Reading a nanobody interface one swap at a time

The starting design is a 112-residue nanobody modelled against a bacterial DUF1330 domain-containing protein, where it lies across a helical surface and the neighbouring strands. All structures here are computed, and each outcome reflects a prediction about the interface rather than a measurement of affinity.

Target: MPKGYLVGHFTLTDKARFMGEYGTKVVAILEECGGKVLVRGGPVAYREGETADIEVVVEFPDSEAAQQCLQSEAYRAIKAGRTDNSSGRLVIVDGV

Starting nanobody: EVQLVESGGGLVQAGGSLRLSCVASGITVKDAYLAWYRQPPGNERDWVATIEVGLKMVADSVKGRFTVSRDNAKNTLYLQMNSLEPEDTATYYCWDSKRDIWGQGTLVTVSS

The predicted pose of the binder on its target:
């Protein structure tokens, strides 16, 4: 089974609310689901096109595990902290 | 057993500086997901700063005035607070988000 990857690109519209309601809490939830954070907000070495404030990549055992994590009660409880206070994209894709 | 102990609070005049410390035991701060929160009198706890693997951020209200850092040899998280204002008066807490563990807090009072 290929790994599943949660990939996010976010521009923060309210940094304090995003971090307080979501950003400081989400890593523990993702790890409890079997996620492994590979990229989270590090310096951008190359940029082309639209800018984002945060780049995220989280690896899961498969894409189903990643989907189940986002559907979990723990994640849904904090989801609005991201969606109300940022714009951008969040996708789950299979690795190779 | 994880413990977080804050210190360094006190009374300071507006424009002054303080450095808060959060000494950790039972975890390694180098690899931890730690944050500073503050609770102004009569209000909710507000996020101030985060230092995590790959991420270091401060709230816009303190940007340019507060700096978060850590000393891995001392297993200690720091919050350097410069240009303090009366609205920075609060109890400051260190928080381990992974384990949901708070320190007991350290009071900072900024007089006008």
């Amino acid at each position: 089974m290929p790994k599943g990857y949660l990939v996010g690109h976010f521009t923060l519209t309210d940094k304090a609310r995003f971090m307080g309601e979501y950003g400081t809490k989400v890593v523990a939830i993702l790890e409890e689901c079997g996620g492994k954070v590979l990229v989270r907000g590090g310096p951008v070495a190359y940029r082309e096109g639209e800018t984002a404030d945060i780049e995220v990549v989280v690896e899961f055992p498969d894409s189903e595990a990643a989907q189940q994590c986002l559907q979990s009660e723990a994640y849904r409880a904090i989801k609005a902290g991201r969606t109300d206070n940022s714009s951008g994209r969040l996708v789950i894709v299979d690795g190779v | 057993e994880v413990q977080l102990v804050e210190s360094g609070g006190g009374l300071v005049q507006a424009g002054g500086s303080l450095r808060l410390s959060c000494v950790a035991s039972g975890i390694t701060v180098k690899d931890a997901y730690l944050a500073w929160y503050r609770q102004p009198p009569g209000n909710e706890r507000d996020w101030v700063a985060t230092i995590e693997v790959g991420l270091k951020m401060v709230a816009d209200s303190v940007k340019g005035r507060f700096t978060v850092s850590r000393d891995n040899a001392k297993n200690t998280l720091y919050l350097q607070m410069n240009s303090l204002e009366p609205e920075d008066t609060a109890t400051y807490y260190c928080w381990d988000s992974k384990r949901d563990i708070w320190g007991q807090g350290t009071l900072v009072t900024v007089s006008s």

Numbering runs sequentially along each chain rather than following an antibody scheme. The binder's framework rests on the helical surface, with Trp47 against target Lys15, Ala16, Met19 and Gly20, Tyr37 hydrogen bonded to Thr24, and Asp60 paired with Lys15. CDR1 touches target Val27, CDR2 stretches from Lys15 to Arg40 and the Gly42 backbone, and CDR3 meets Thr24, Lys25 and Glu31.

Each variant is compared with the template, the best design so far, and every swap is in the binder.

What happens with Thr50Ser, in CDR2?

Prediction: Computed affinity is essentially unchanged. Threonine packs against target Met19, whereas serine, a methyl group smaller, only grazes Met19 and Thr24. That packing seems to contribute little, and the template keeps threonine.

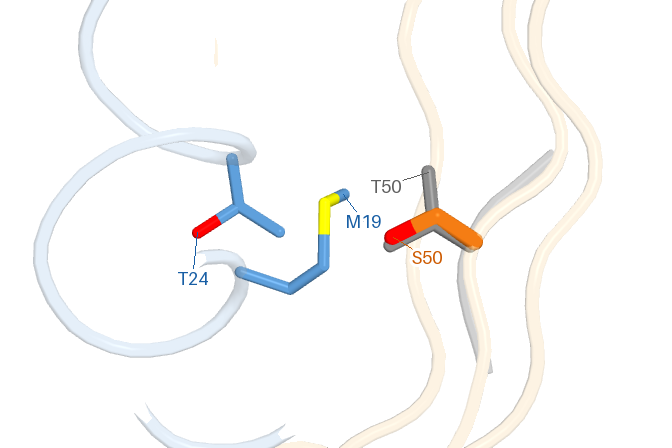
Thr50Ser beside target Met19 and Thr24, with the old side chain gray, the new one orange and target residues blue. Here and below, any dashes link polar atoms that lie close in one sampled model; the text counts only contacts that most of the models share.

How does Ser97Lys fare in CDR3?

Prediction: Modelled affinity falls sharply. Serine donates a hydrogen bond to the backbone of target Thr24, and with lysine the complex cannot be placed reliably. A long, charged chain probably fits poorly where a small hydroxyl approaches the helix so closely. Serine stays.

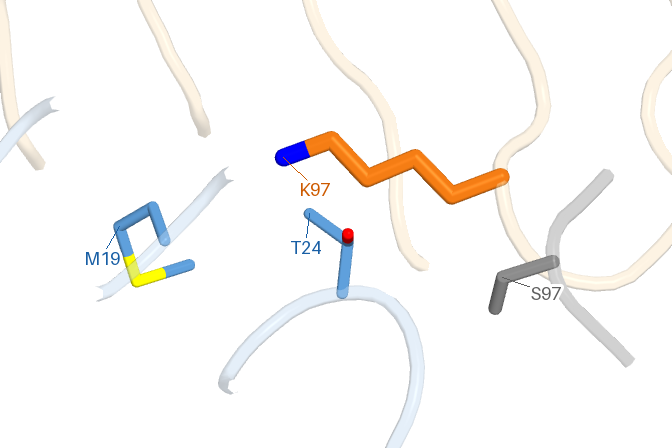
Ser97Lys with target Met19 and Thr24.

What about Lys30Arg, in CDR1?

Prediction: There is no appreciable shift in predicted affinity. Neither side chain makes lasting contact with the target, and both are positive, so the interface has little to register. The swap is set aside.

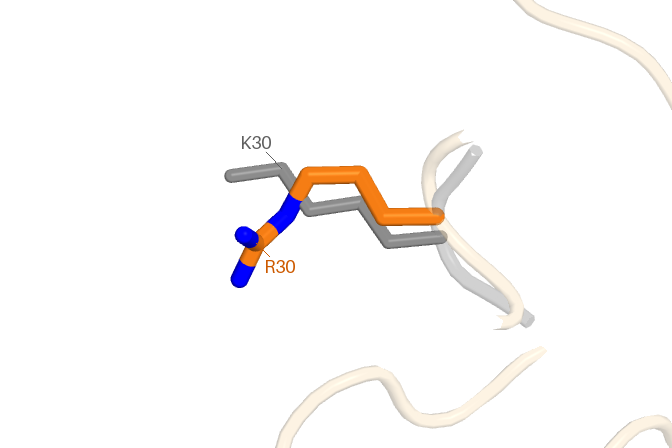
Lys30Arg, with no target residue near enough to draw.

What comes of combining Leu55Val/Trp95Tyr/Ser97Leu across CDR2 and CDR3?

Prediction: Expected affinity falls. In the template, Leu55 leans on target Arg40, Trp95 covers Thr24 and Lys25, and Ser97 bonds to the Thr24 backbone. The variant has no dependable pose. It shrinks two packing residues and removes a hydroxyl, but the loss cannot be assigned to any one swap, and none is kept.

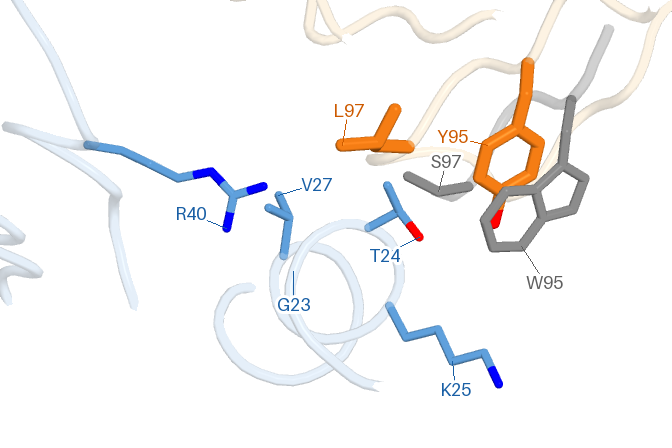
Ser97Leu and Trp95Tyr with target Gly23, Thr24, Lys25, Val27 and Arg40.

Where does Tyr33Asn, in CDR1, take the design?

Prediction: Computed affinity rises. Tyrosine lies against target Val27, while the smaller, polar asparagine hardly reaches it, and binder Trp95 also loses its packing on Lys25. These thinner contacts do not explain the gain. The Asn33 variant becomes the template.

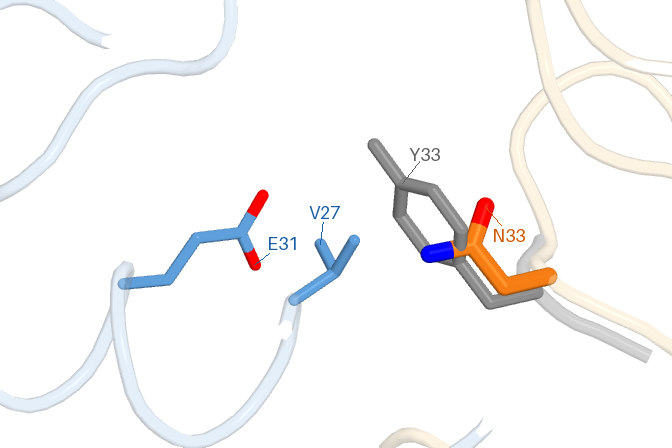
Tyr33Asn with target Val27 and Glu31.

Does Leu55Ile, in CDR2, make a difference?

Prediction: Yes, predicted affinity falls steeply. Leucine packs against target Arg40, but isoleucine leaves the binding pose uncertain. The two are equal in size, so branching next to the backbone may be awkward in this template's loop. Leucine remains.

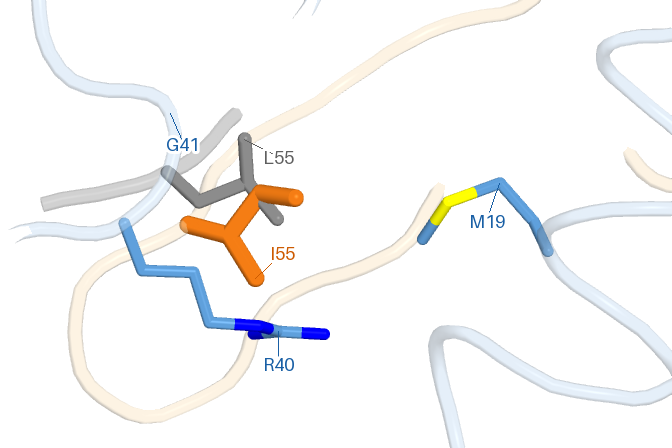
Leu55Ile with target Met19, Arg40 and Gly41.

And Val58Ala, further along CDR2?

Prediction: Modelled affinity holds about level. Both residues hydrogen bond to target Lys15 through their own backbone, which presumably explains why trimming the side chain matters so little. The template retains valine.

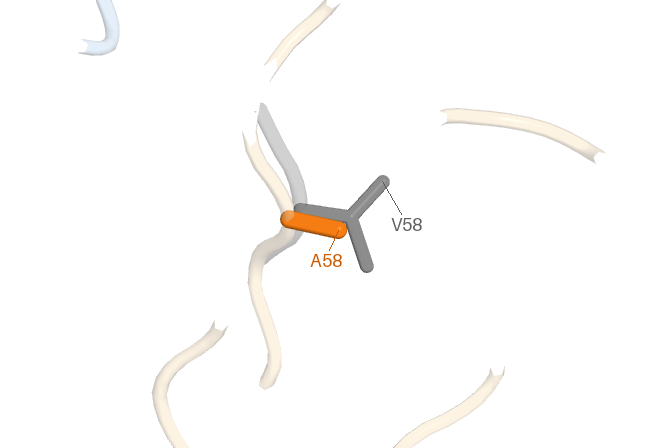
Val58Ala, with no target residue close enough to be shown.

What do Asn33Tyr/Glu52Asp/Met57Trp do together in CDR1 and CDR2?

Prediction: The expected affinity rises. Where Asn33 only brushes target Val27, the restored tyrosine packs on Val27, Ala28 and Glu31 and hydrogen bonds to Glu31. Asp52 preserves the glutamate's salt bridge to target Arg40 on a shorter arm. Trp57 meets the same target residues as methionine, Leu12, Lys15, Met19 and Ile54, and its broad ring may suit this largely nonpolar patch.

Elsewhere, binder Tyr37 gains packing and a backbone hydrogen bond at target Gly20, and Val53 gains packing on Val27, while Lys98 loses its salt bridge to Glu31. No single swap can take the credit, and all three enter the template.

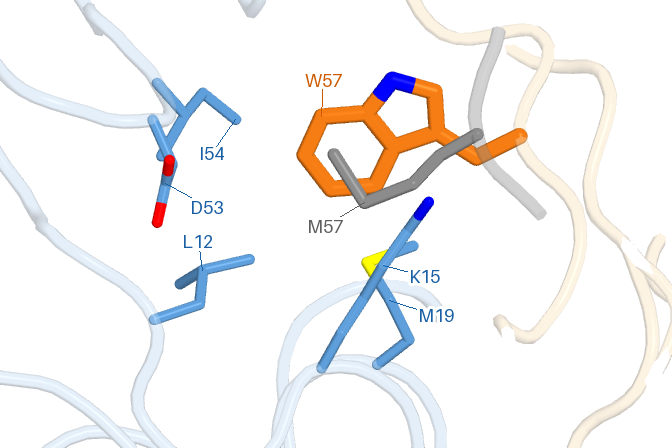
Met57Trp with target Leu12, Lys15, Met19, Asp53 and Ile54.

What does Leu55Ile do on this template?

Prediction: This time computed affinity stays much the same. Leucine now touches target Met19, Arg40 and Ile54, and isoleucine keeps the first two. The same swap has thus given two different outcomes, suggesting that the surrounding residues decide how much shape matters here. Leucine is retained.

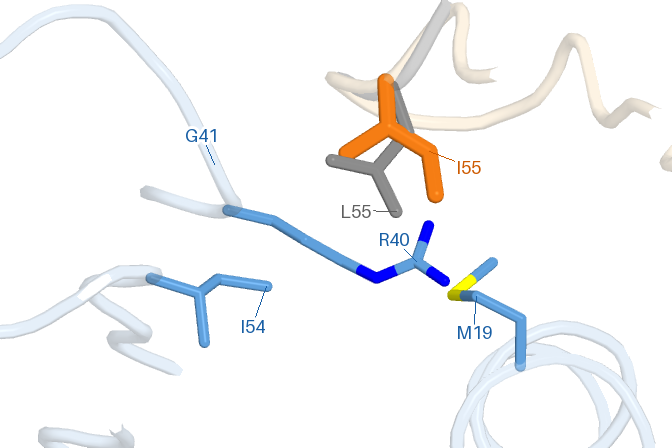
Leu55Ile with target Met19, Arg40, Gly41 and Ile54.

How does CDR2 respond to Val53Pro?

Prediction: Affinity rises in the model. Valine packs on target Val27 and Val37 and makes a backbone hydrogen bond to Arg40, whereas proline has no persistent target contact. Binder Tyr33 also gives up its contacts with Ala28 and Glu31, while Lys98 recovers its salt bridge to Glu31. Proline restricts the backbone and might hold the loop in a useful shape, but the contacts alone do not account for the result. Pro53 is carried forward.

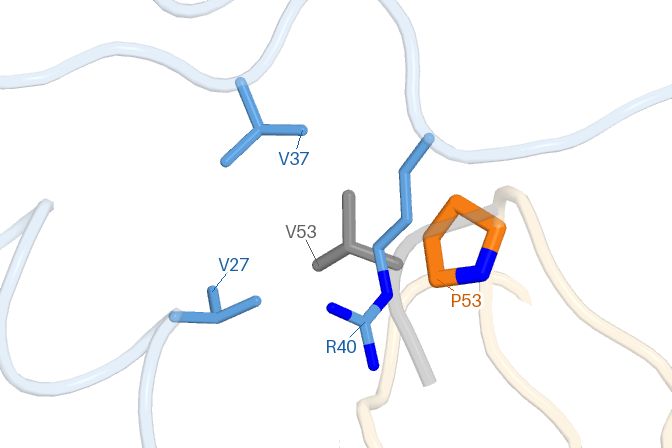
Val53Pro with target Val27, Val37 and Arg40.

What follows from Trp57Glu, also in CDR2?

Prediction: Predicted affinity falls a long way. Glutamate touches target Lys15 and forms a salt bridge with it, but abandons the tryptophan's packing on Leu12, Met19 and Ile54. Binder Leu55 loses target Ile54 too. New contacts from binder Tyr33 to Glu31 and Tyr37 to Gly20 do not compensate. Covering the nonpolar patch appears to matter more than pairing with the charge beside it, so tryptophan stays.

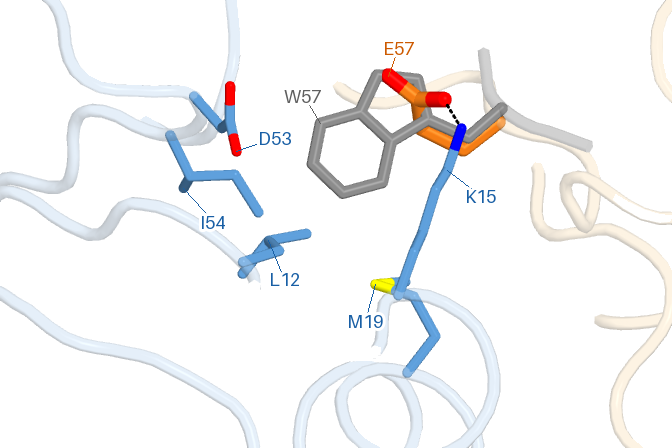
Trp57Glu with target Leu12, Lys15, Met19, Asp53 and Ile54.

What is the effect of Asp52His, in the same loop?

Prediction: There is a large fall in modelled affinity. Histidine packs on target Val27 and Arg40 and hydrogen bonds to Arg40, but the aspartate's salt bridge is gone. The binder gains contacts from Tyr33 to Glu31, Tyr37 to Gly20 and Trp57 to Arg40, while Trp47 slips off Lys15, and Thr50 and Leu55 leave Met19. A bulkier, mostly neutral ring seems a poor substitute for a carboxylate facing arginine. The template keeps aspartate.

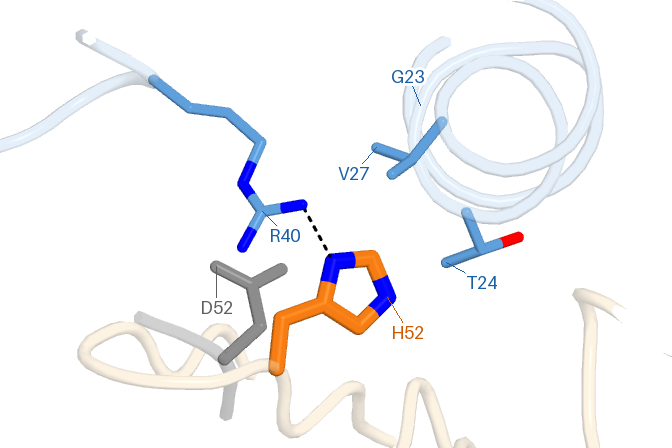
Asp52His with target Gly23, Thr24, Val27 and Arg40.

Back in CDR1, what does Tyr33Asp bring?

Prediction: Computed affinity falls heavily. Tyrosine rests on target Val27, and with aspartate no convincing pose emerges. Losing the ring is unlikely to be the whole reason, since similarly sized asparagine is favored on an earlier template. Negative charge near target Val27 and Glu31 may be the difficulty, though the templates also differ. Tyrosine remains.

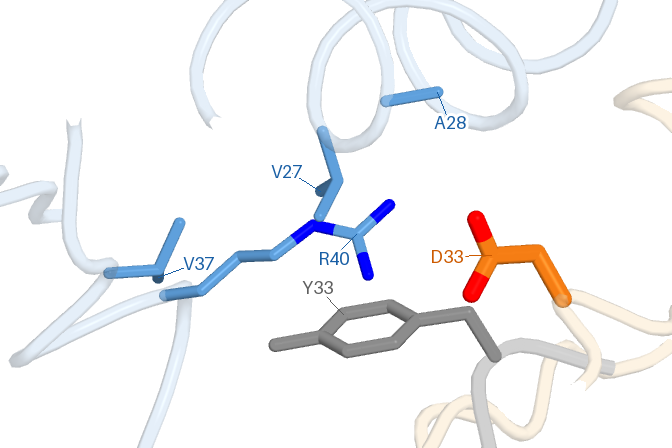
Tyr33Asp with target Val27, Ala28, Val37 and Arg40.

How does Lys98Tyr play out in CDR3?

Prediction: Expected affinity falls. Lysine both packs against target Glu31 and forms a salt bridge with it. Tyrosine touches Ala28 and Glu31 but cannot supply a positive charge, which on this template seems worth more than the added surface. Lysine stays.

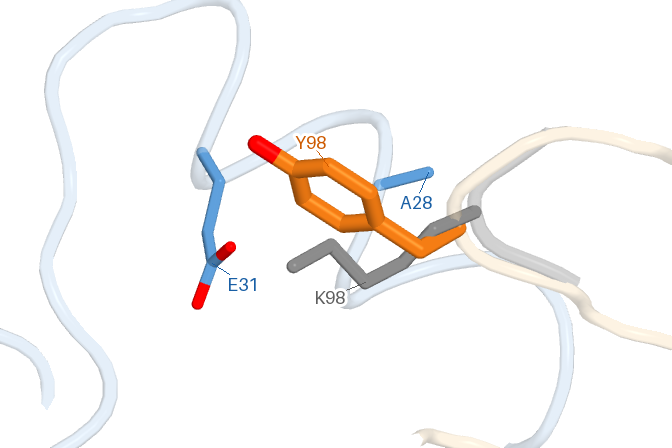
Lys98Tyr with target Ala28 and Glu31.

What if CDR2 carries Asp52Gln?

Prediction: The fall in predicted affinity is large. Aspartate packs and pairs with target Arg40, while the glutamine variant cannot be positioned with confidence. Glutamine resembles the starting glutamate in length but is neutral, so, as with histidine, the missing negative charge is the likely cause. Aspartate is kept.

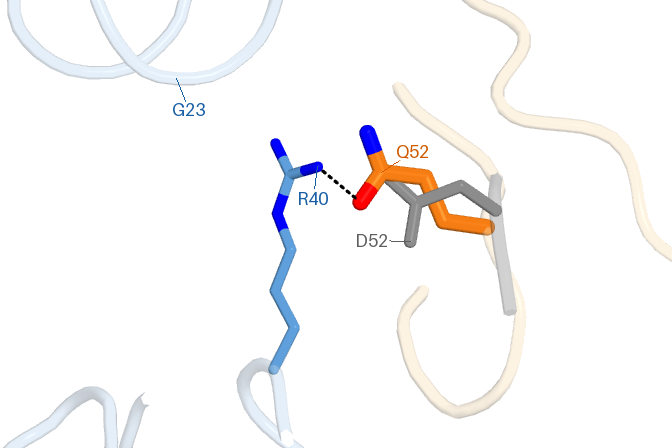
Asp52Gln with target Gly23 and Arg40.

What happens with Ala35Ser, at the end of CDR1?

Prediction: Modelled affinity rises. Alanine and serine both only skim target Thr24. A small hydroxyl is chemically reasonable beside a threonine, but no new bond to the target appears, leaving the gain unexplained. Ser35 joins the template.

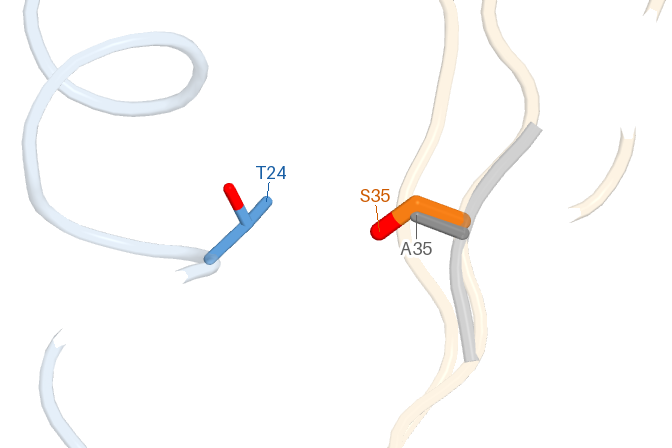
Ala35Ser with target Thr24.

This variant is the best overall, with a confidently modelled interface and predicted affinity far above the start. Position 33 is back to tyrosine, so the net change is Ala35Ser/Glu52Asp/Val53Pro/Met57Trp.

Final nanobody: EVQLVESGGGLVQAGGSLRLSCVASGITVKDAYLSWYRQPPGNERDWVATIDPGLKWVADSVKGRFTVSRDNAKNTLYLQMNSLEPEDTATYYCWDSKRDIWGQGTLVTVSS

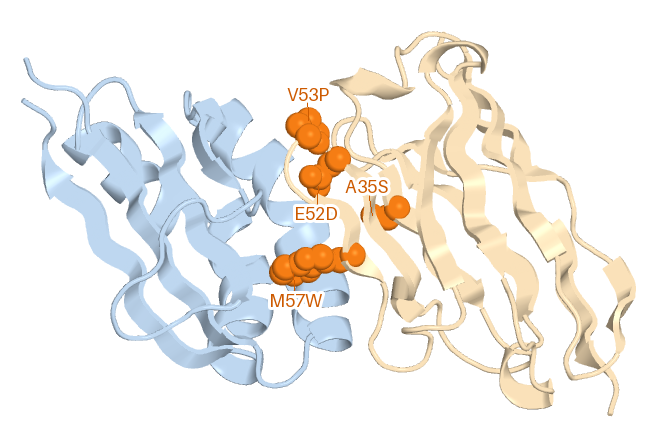
The whole final complex, with the target pale blue, the binder pale orange and side chains that differ from the start as orange spheres.

What, then, does this target want? The predictions favor an acidic residue at binder position 52 facing target Arg40, and a large nonpolar one at 57 covering Leu12, Lys15, Met19 and Ile54, with Leu55 alongside. They favor a small serine at 97 against the Thr24 backbone and a positive lysine at 98 opposite Glu31. Pro53 and Ser35 are also preferred, although neither makes a substantial contact.

Binder Trp47 on the helical surface, Tyr37 and Trp95 at target Thr24, and the backbone bonds from positions 54 and 58 persist in the final model, though their individual worth is untested. Position 33 can be tyrosine or asparagine, depending on the template, while 30, 50 and 58 tolerate the conservative swaps tried. The predictions argue against neutral residues at 52, acids at 33 or 57, lysine at 97, and trading the charge at 98 for a ring.